Side-chain changes in a nanobody designed against a response regulator receiver protein

The target is a response regulator receiver protein from Methanomicrobiaceae.

Target sequence: MSGDVERSADDPVKILIVEDDAIIAMDMEQVLNGKGYKVVGRVDRGEKALDAVEEKKPDIVLMDINIKGSLNGIDVAKMLLNDIHIKVIYVTAYSDVNMKEKAFETEPVGYLIKPVRETELIDMIRQATGGDS

Starting nanobody, numbered sequentially along the chain: EVQLVESGGGTVQPGGSLRLSCEVSGTGFDIYGMGWDRQAPGKQRELVATIFSSGRIYYADSVKGRFAISRDKDKNTVYLEMNNLKPEDTAVYYCDVMTQPYGSRAIFRSWGQGTQVTVSS

This is the structural model for those sequences.
């Protein structure tokens, strides 16, 4: 029934936010923390996202595609494919069919187009953490 | 709610063929794409083939020329024709469906329970 985290408060689902708009990133962090998730970082570029994944070991990466630096979000997701413990949810303004299809080749949990509805974000995270049943 | 019914798995000899199918049912969403993942013993799950509502098709390199994906839009059913099967194709095959709820721009991904394909002499 609840849309909250499956894991206990002592071991919450850890989320990394990859988003170059600081206001959007802050809003997502507030929503997620309020639902019992732990935002372990916010980064604005691909190179920092890779560093943060290694350091913070998130369960989920909320990944914008259009971010600062030489790597876009799809590039970063491709580099993460070898880590079976990390799941990617795209959160982006891109609605282009070709871009979405390329994104799905990186095996994400799903794809959210901005502006993001809180319920859809939470539903997708819950699905990613095995919240069915 | 998305519901997936997979069928067509089984045991065949090398060089044989199987046809997998997955019927997607439920209300309140459009189908954005349909396809198949597989997981061999001791290996990570990998994407095998996808057919998008646009008509674009993706195949993994390991199956190109041997596998063919198709869909029946009237029944929301995806098929995977697997020809010239090899022992390395042995895996659990999962239906993989991308859905877009009505009134939403979000695309969710759902997997089936899986069906075993075994290729052995």
């Amino acid at each position: 029934m609840s849309g909250d985290v499956e894991r206990s408060a002592d071991d919450p689902v850890k989320i990394l936010i990859v988003e170059d708009d600081a206001i959007i990133a802050m809003d997502m962090e507030q929503v997620l923390n309020g639902k019992g998730y732990k935002v372990v970082g916010r980064v604005d570029r691909g190179e920092k996202a890779l560093d943060a994944v290694e350091e913070k070991k998130p369960d989920i990466v909320l990944m914008d595609i259009n971010i600062k630096g030489s790597l876009n979000g799809i590039d970063v997701a491709k580099m993460l494919l070898n880590d079976i413990h990390i799941k990617v949810i795209y959160v982006t303004a891109y609605s282009d069919v070709n871009m979405k299809e390329k994104a799905f080749e990186t095996e994400p949990v799903g794809y959210l187009i901005k502006p993001v509805r809180e319920t859809e974000l939470i539903d997708m995270i819950r699905q990613a953490t095995g919240g069915d049943s | 709610e998305v519901q997936l019914v997979e069928s067509g798995g089984g045991t065949v000899q090398p060089g044989g063929s199987l046809r997998l199918s997955c019927e997607v049912s439920g209300t309140g969403f459009d189908i954005y794409g349909m396809g198949w993942d597989r997981q061999a013993p001791g290996k990570q799950r990998e994407l095998v083939a996808t057919i998008f509502s646009s008509g674009r098709i993706y195949y993994a390199d390991s199956v190109k020329g041997r596998f063919a994906i198709s869909r029946d839009k009237d029944k929301n059913t995806v098929y995977l024709e697997m020809n010239n099967l090899k022992p390395e194709d042995t895996a659990v095959y999962y239906c993989d469906v991308m859905t877009q709820p009505y009134g939403s721009r979000a695309i969710f991904r759902s997997w089936g329970q899986g069906t075993q394909v075994t290729v052995s002499s």

All structures and binding effects here are model predictions, and experiments might show otherwise.

1. The first trial makes the change S104N in CDR3 of the starting design, where the binder's Ser104 hydrogen-bonds to the target's Glu120. The predicted effect on binding is a large impairment, and the starting design remains the parent. The variant has no reliable pose. Asparagine can also form hydrogen bonds, but it may be too bulky for the space serine occupies.

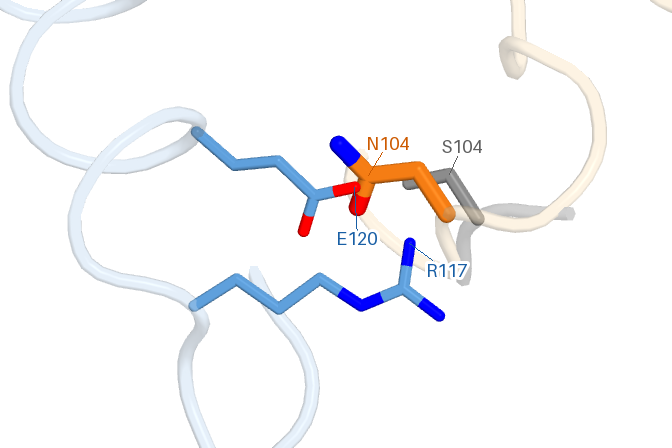
S104N laid onto the parent's pose near the target's Arg117 and Glu120, with the old side chain gray, the new one orange and target residues blue. Throughout, dashed lines are the polar contacts of just the one model drawn; the description keeps to bonds found in a majority of the models.

2. R56L replaces a CDR2 arginine that lies against the target's Glu101 and forms salt bridges with it and Glu105. The variant's predicted hold on the target is weaker, so the change is dropped. Its placement is uncertain, but the likely cost is the loss of a positive charge facing an acidic stretch of helix.

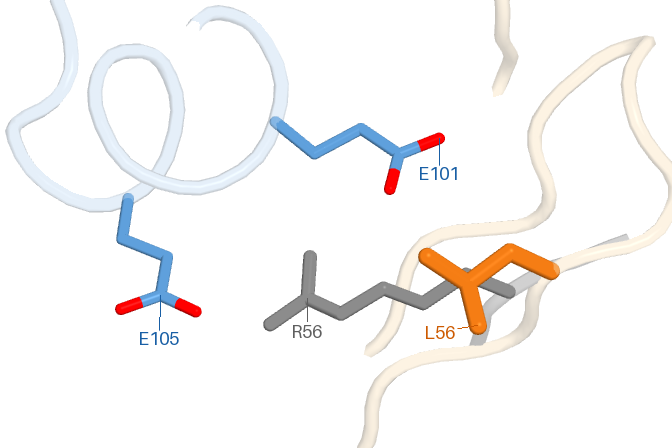
R56L with the target's Glu101 and Glu105.

3. F52N alters the CDR2 phenylalanine that rests on the target's Glu101 and Phe104. Set against the parent, the variant is predicted to be a much weaker binder and is discarded. No dependable complex emerges. A small polar amide probably cannot replace the broad ring lying on this helix.

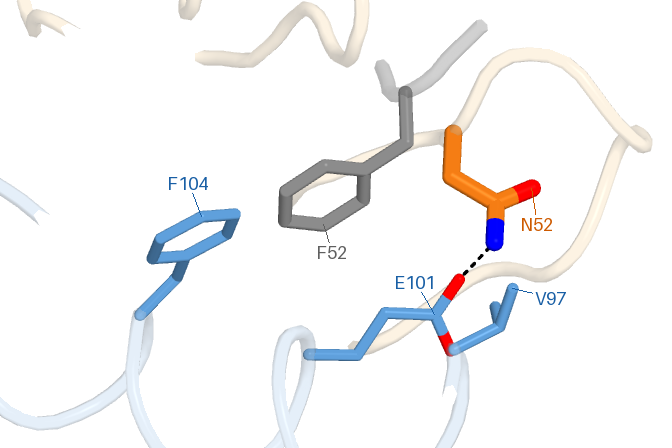
F52N with the target's Val97, Glu101 and Phe104.

4. F108E changes the binder's Phe108, in CDR3, which contacts Asp123 and Met124 on another target helix. With this change, the binder appears in the prediction to bind far less tightly, and the parent stands. The pose is unresolved. Glutamate plausibly both removes nonpolar contact with the target's Met124 and brings a negative charge near its Asp123 and Glu120.

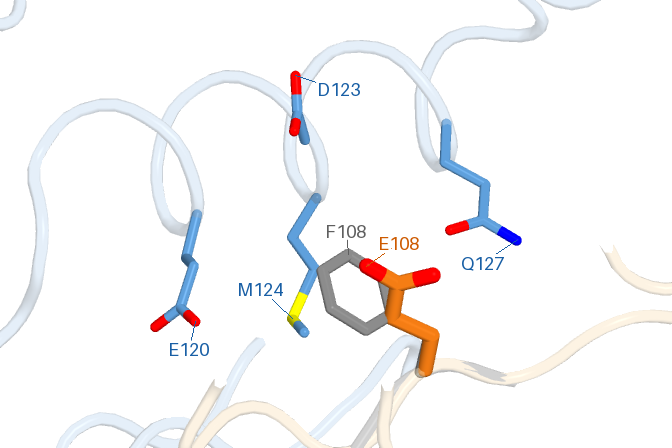
F108E laid onto the parent's pose, with the target's Glu120, Asp123, Met124 and Gln127.

5. I107L exchanges isomers in CDR3. The binder's Ile107 sits against the target's Lys100 and Phe104, and its backbone hydrogen-bonds to that of the target strand at Tyr111. The change is predicted to disfavor complex formation and is not kept. The variant cannot be placed with confidence. Isoleucine branches next to the backbone, which may suit both the strand-like pairing and the available space better than leucine does.

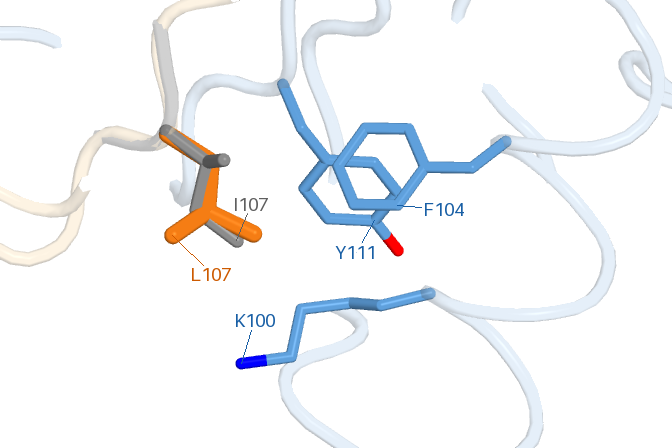
I107L with the target's Lys100, Phe104 and Tyr111.

6. M98L changes a CDR3 methionine that contacts the target's Phe104. The predicted effect is an improvement, and this variant becomes the parent. Leu98 keeps the same contact. Elsewhere, the binder's Leu47 gains contact with the target's Glu105, while the binder's Arg109 settles against the target's Val109 and loses its hydrogen bond to the backbone of the target's Glu107. Leucine may fill the space beside the ring with less flexibility than methionine.

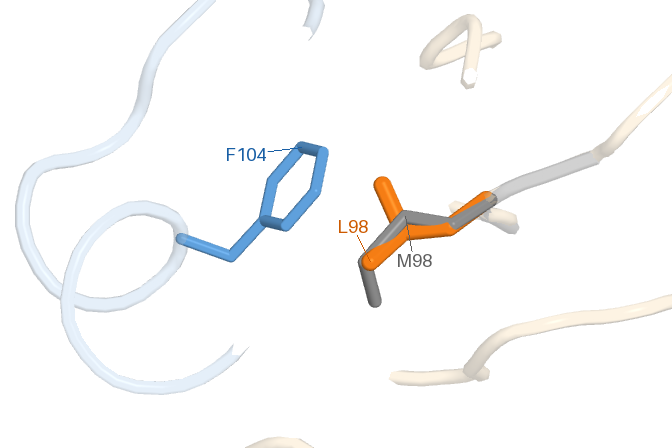
M98L with the target's Phe104.

7. I107D puts an acid in place of the binder's Ile107, which contacts the target's Lys100 and Phe104 and pairs with the Tyr111 backbone. In this variant, the computed hold on the target is weaker, and isoleucine stays. Asp107 preserves those contacts and adds a salt bridge to Lys100, although the binder's Arg109 loses its side contact with the target's Val109. The new charge pair probably does not repay the cost of taking a carboxylate out of water beside an aromatic ring.

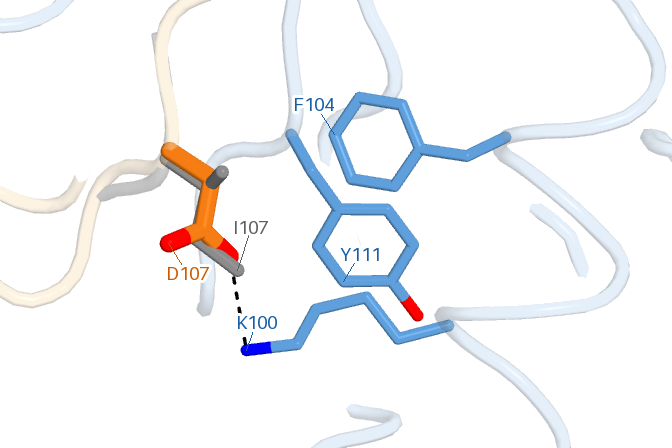
I107D with the target's Lys100, Phe104 and Tyr111.

8. Y32F removes the hydroxyl from a CDR1 tyrosine that lies against the target's Lys100, Glu101 and Phe104. Relative to the parent, the variant is predicted to be a much stronger binder, and it becomes the new parent, carrying M98L as well. Phe32 touches the same residues, while the binder's Phe108 and Arg109 lose packing against the target's Asp123 and Val109, respectively. The contacts do not explain the gain. One possibility is that the hydroxyl was partly buried without a good partner.

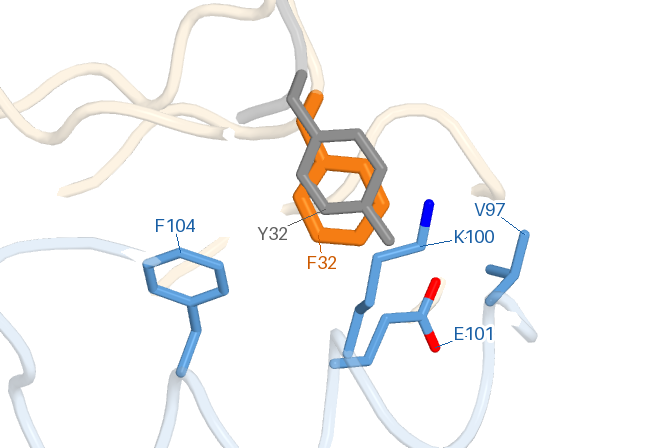
Y32F with the target's Val97, Lys100, Glu101 and Phe104.

9. R105G removes the side chain of the binder's Arg105, in CDR3, which rests on the target's Ile113 and hydrogen-bonds to the Lys114 backbone. The modelled binder appears to bind less tightly, so the parent is retained. Gly105 only grazes the target's Lys100, Tyr111 and Ile113, and the binder's Phe32 loses contact with the target's Phe104. Glycine likely leaves Ile113 uncovered and may loosen the loop.

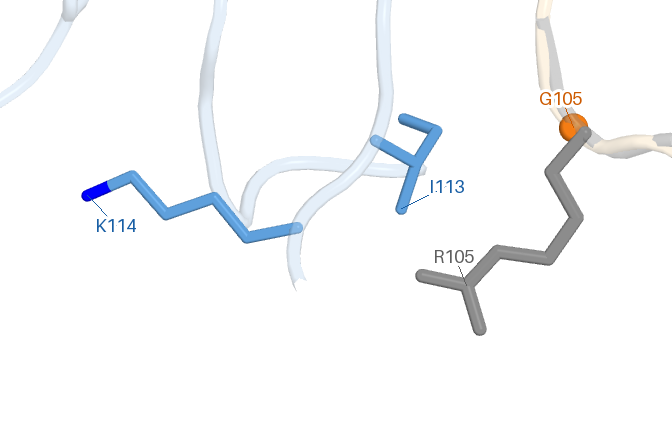
R105G with the target's Ile113 and Lys114.

10. R105H places histidine at the same binder position, where arginine contacts the target's Ile113 and the Lys114 backbone. The change is predicted to leave complex formation about the same, and it is not adopted. His105 still covers Ile113 but lacks the hydrogen bond, and the binder's Phe108 and Arg109 regain packing against the target's Asp123 and Val109. Taken with glycine, this suggests that covering Ile113 matters more than the charge or the hydrogen bond.

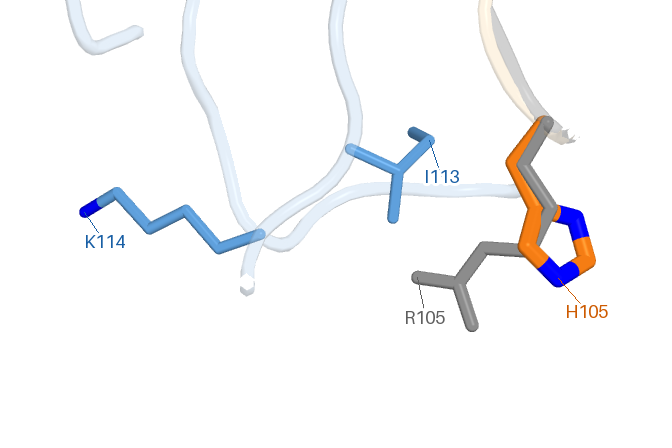
R105H with the target's Ile113 and Lys114.

11. F52V substitutes a small branched side chain for the binder ring that lies on the target's Glu101 and Phe104. The prediction is a severe impairment of binding, and the parent is unchanged. There is no trustworthy pose. Valine is nonpolar, unlike asparagine, but is presumably too short to cover the same surface.

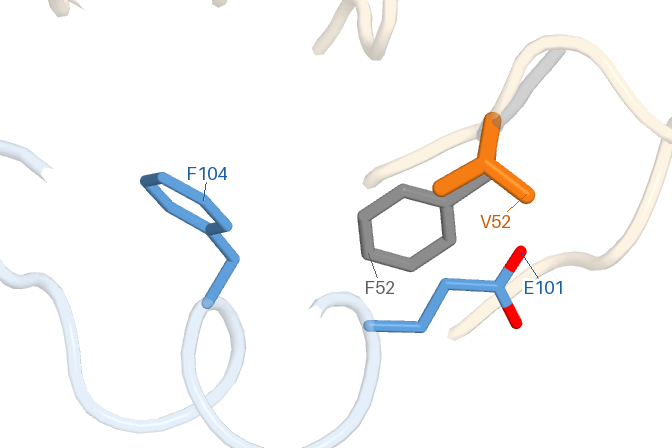
F52V laid onto the parent's pose, with the target's Glu101 and Phe104.

12. L98V shortens the binder's Leu98, which contacts the target's Phe104. The variant's hold on the target is predicted to be weaker, and leucine is kept. Val98 still reaches Phe104. The binder's Arg105 even gains backbone hydrogen bonds to the target's Ile113 and Glu120, and the binder's Ala106 meets Glu120. These additions do not account for the result; valine may simply fill the space less completely than leucine.

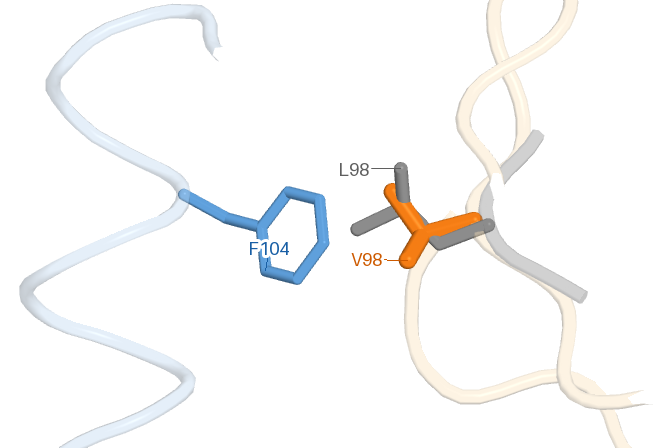
L98V with the target's Phe104.

13. F52M puts a long, flexible side chain in place of the binder's Phe52, against the target's Glu101 and Phe104. Compared with the parent, this is a far weaker predicted binder, and it is set aside. Its binding mode is undetermined. Length and nonpolar character seem insufficient here without a flat, rigid face.

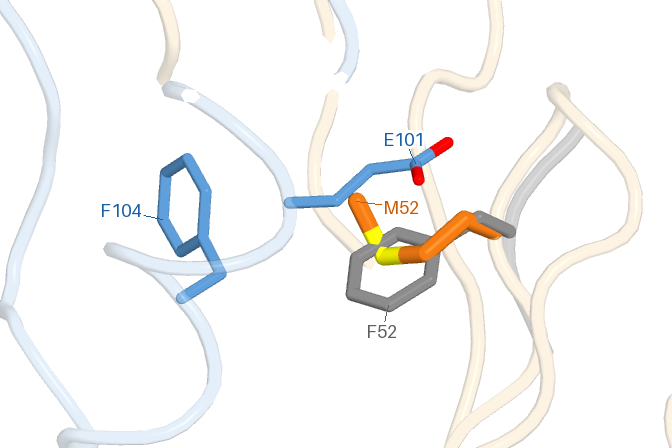
F52M laid onto the parent's pose, with the target's Glu101 and Phe104.

14. F52W enlarges the binder ring that contacts the target's Glu101 and Phe104. With tryptophan, the binder is expected to bind about as tightly, and the parent keeps phenylalanine. Trp52 maintains both contacts while other residues adjust. Notably, the binder's Arg56 loses its packing on the target's Glu101 and its salt bridge to Glu105, but gains a hydrogen bond to the target's Asn98. An aromatic face appears to be what this position needs, with no net benefit from extra size.

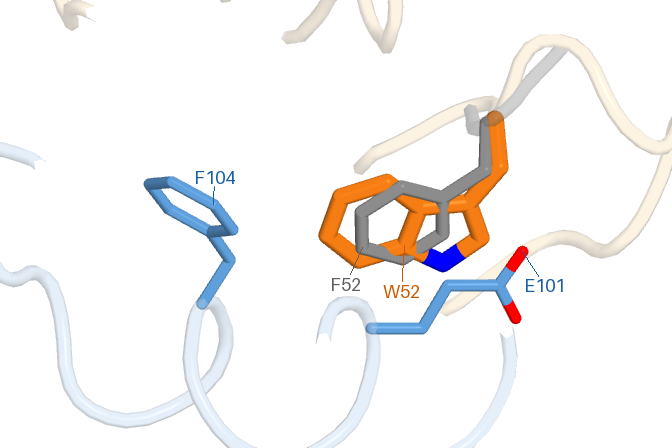
F52W with the target's Glu101 and Phe104.

15. R109W changes the binder's Arg109, in CDR3. Its side chain lies on the target's Glu107 and hydrogen-bonds to the backbone of that residue and Pro108, while its own backbone bonds to the target's Val109 and Gln127. The change likely disfavors the modelled complex and is not carried forward. Trp109 keeps the packing and its own backbone bonds but loses the side-chain hydrogen bonds, and the binder's Phe32 loses contact with the target's Phe104. Tryptophan probably cannot match arginine as a donor to this loop's carbonyls.

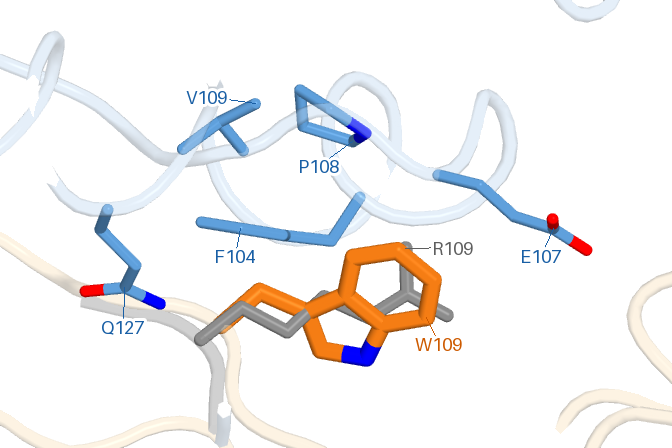
R109W with the target's Phe104, Glu107, Pro108, Val109 and Gln127.

16. F108V shrinks the binder's Phe108, which in the current parent rests on the target's Met124. The computed effect on binding is an impairment, so the parent stays. Val108 makes only glancing contact with the target's Val109, Met124 and Gln127. Together with the glutamate result, this suggests a need for both nonpolar character and reach.

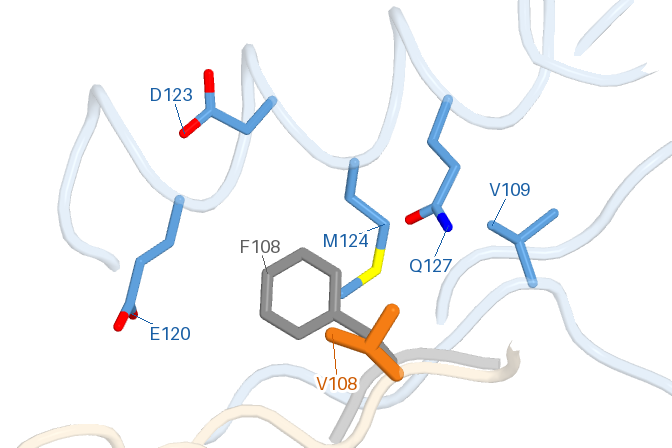
F108V with the target's Val109, Glu120, Asp123, Met124 and Gln127.

17. F52L replaces the binder's Phe52, over the target's Glu101 and Phe104, with a bulky aliphatic residue. In this variant, the predicted hold on the target is much weaker, and the change is rejected. No well-defined pose results. Like valine and methionine, leucine seems unable to stand in for an aromatic ring.

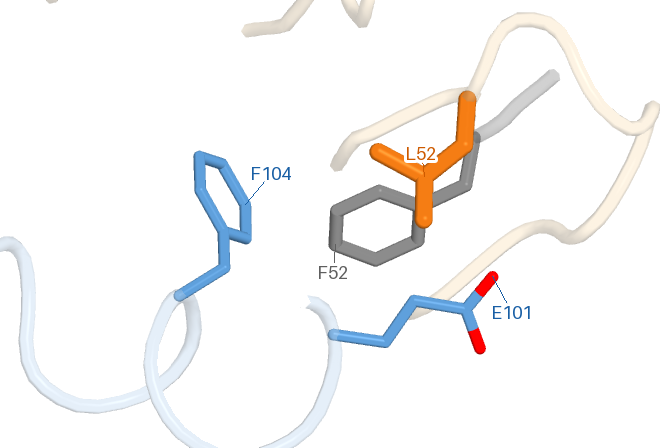
F52L with the target's Glu101 and Phe104.

18. F52N is repeated, now in the parent carrying Y32F and M98L, where Phe52 still contacts the target's Glu101 and Phe104. The variant is predicted to be a far weaker binder than the parent and is discarded. It again lacks a reliable pose, so the gains at binder positions 32 and 98 apparently do not compensate for losing the ring.

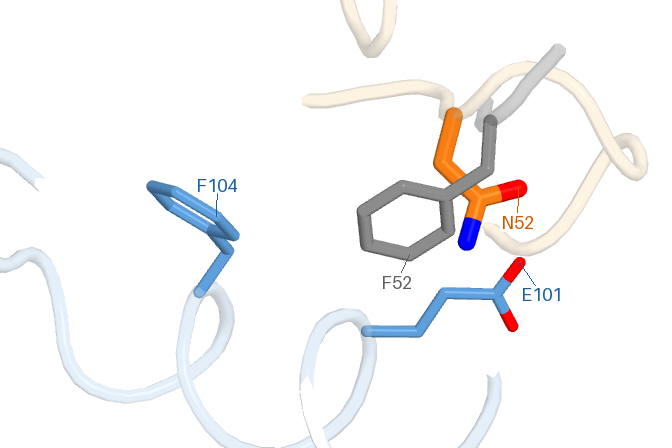
F52N with the target's Glu101 and Phe104.

The best design is the trial 8 variant, which carries Y32F and M98L. It is predicted to bind much better than the starting design, and its interface is modelled with confidence.

Final sequence: EVQLVESGGGTVQPGGSLRLSCEVSGTGFDIFGMGWDRQAPGKQRELVATIFSSGRIYYADSVKGRFAISRDKDKNTVYLEMNNLKPEDTAVYYCDVLTQPYGSRAIFRSWGQGTQVTVSS

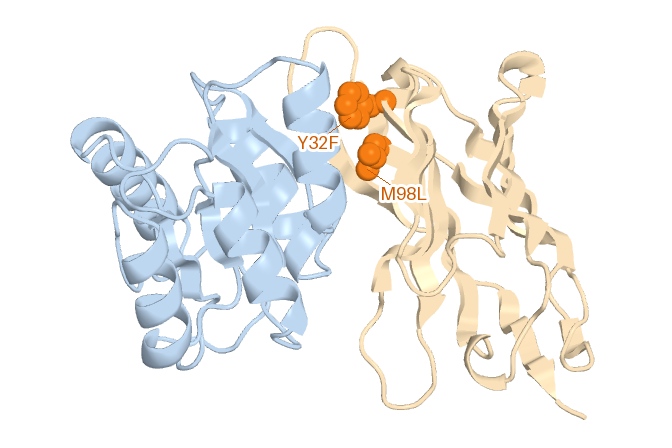
The whole final complex, with the target pale blue, the binder pale orange and the side chains that differ from the start as orange spheres.

The predictions favor a binder that surrounds the target's Phe104 and the adjoining helix face with well-fitted nonpolar side chains. On the binder, that means phenylalanine over tyrosine at 32, phenylalanine or tryptophan at 52, leucine at 98, and isoleucine at 107, where the backbone also pairs with the target's strand. Farther along CDR3, they favor a side chain at 105 large enough to cover the target's Ile113, either arginine or histidine, and a large nonpolar residue at 108 against the target's Met124.

The favored polar residues are the binder's Arg56 facing the target's Glu101 and Glu105, its small Ser104 bonding to the target's Glu120, and its Arg109 donating hydrogen bonds to the target's loop backbone. Each of these rests on a single substitution. The predictions argue against nonaromatic residues at binder position 52, acids at 107 or 108, and trimming the side chains at 98, 105 or 108. An added salt bridge or hydrogen bond does not by itself improve predicted binding when the nonpolar fit suffers.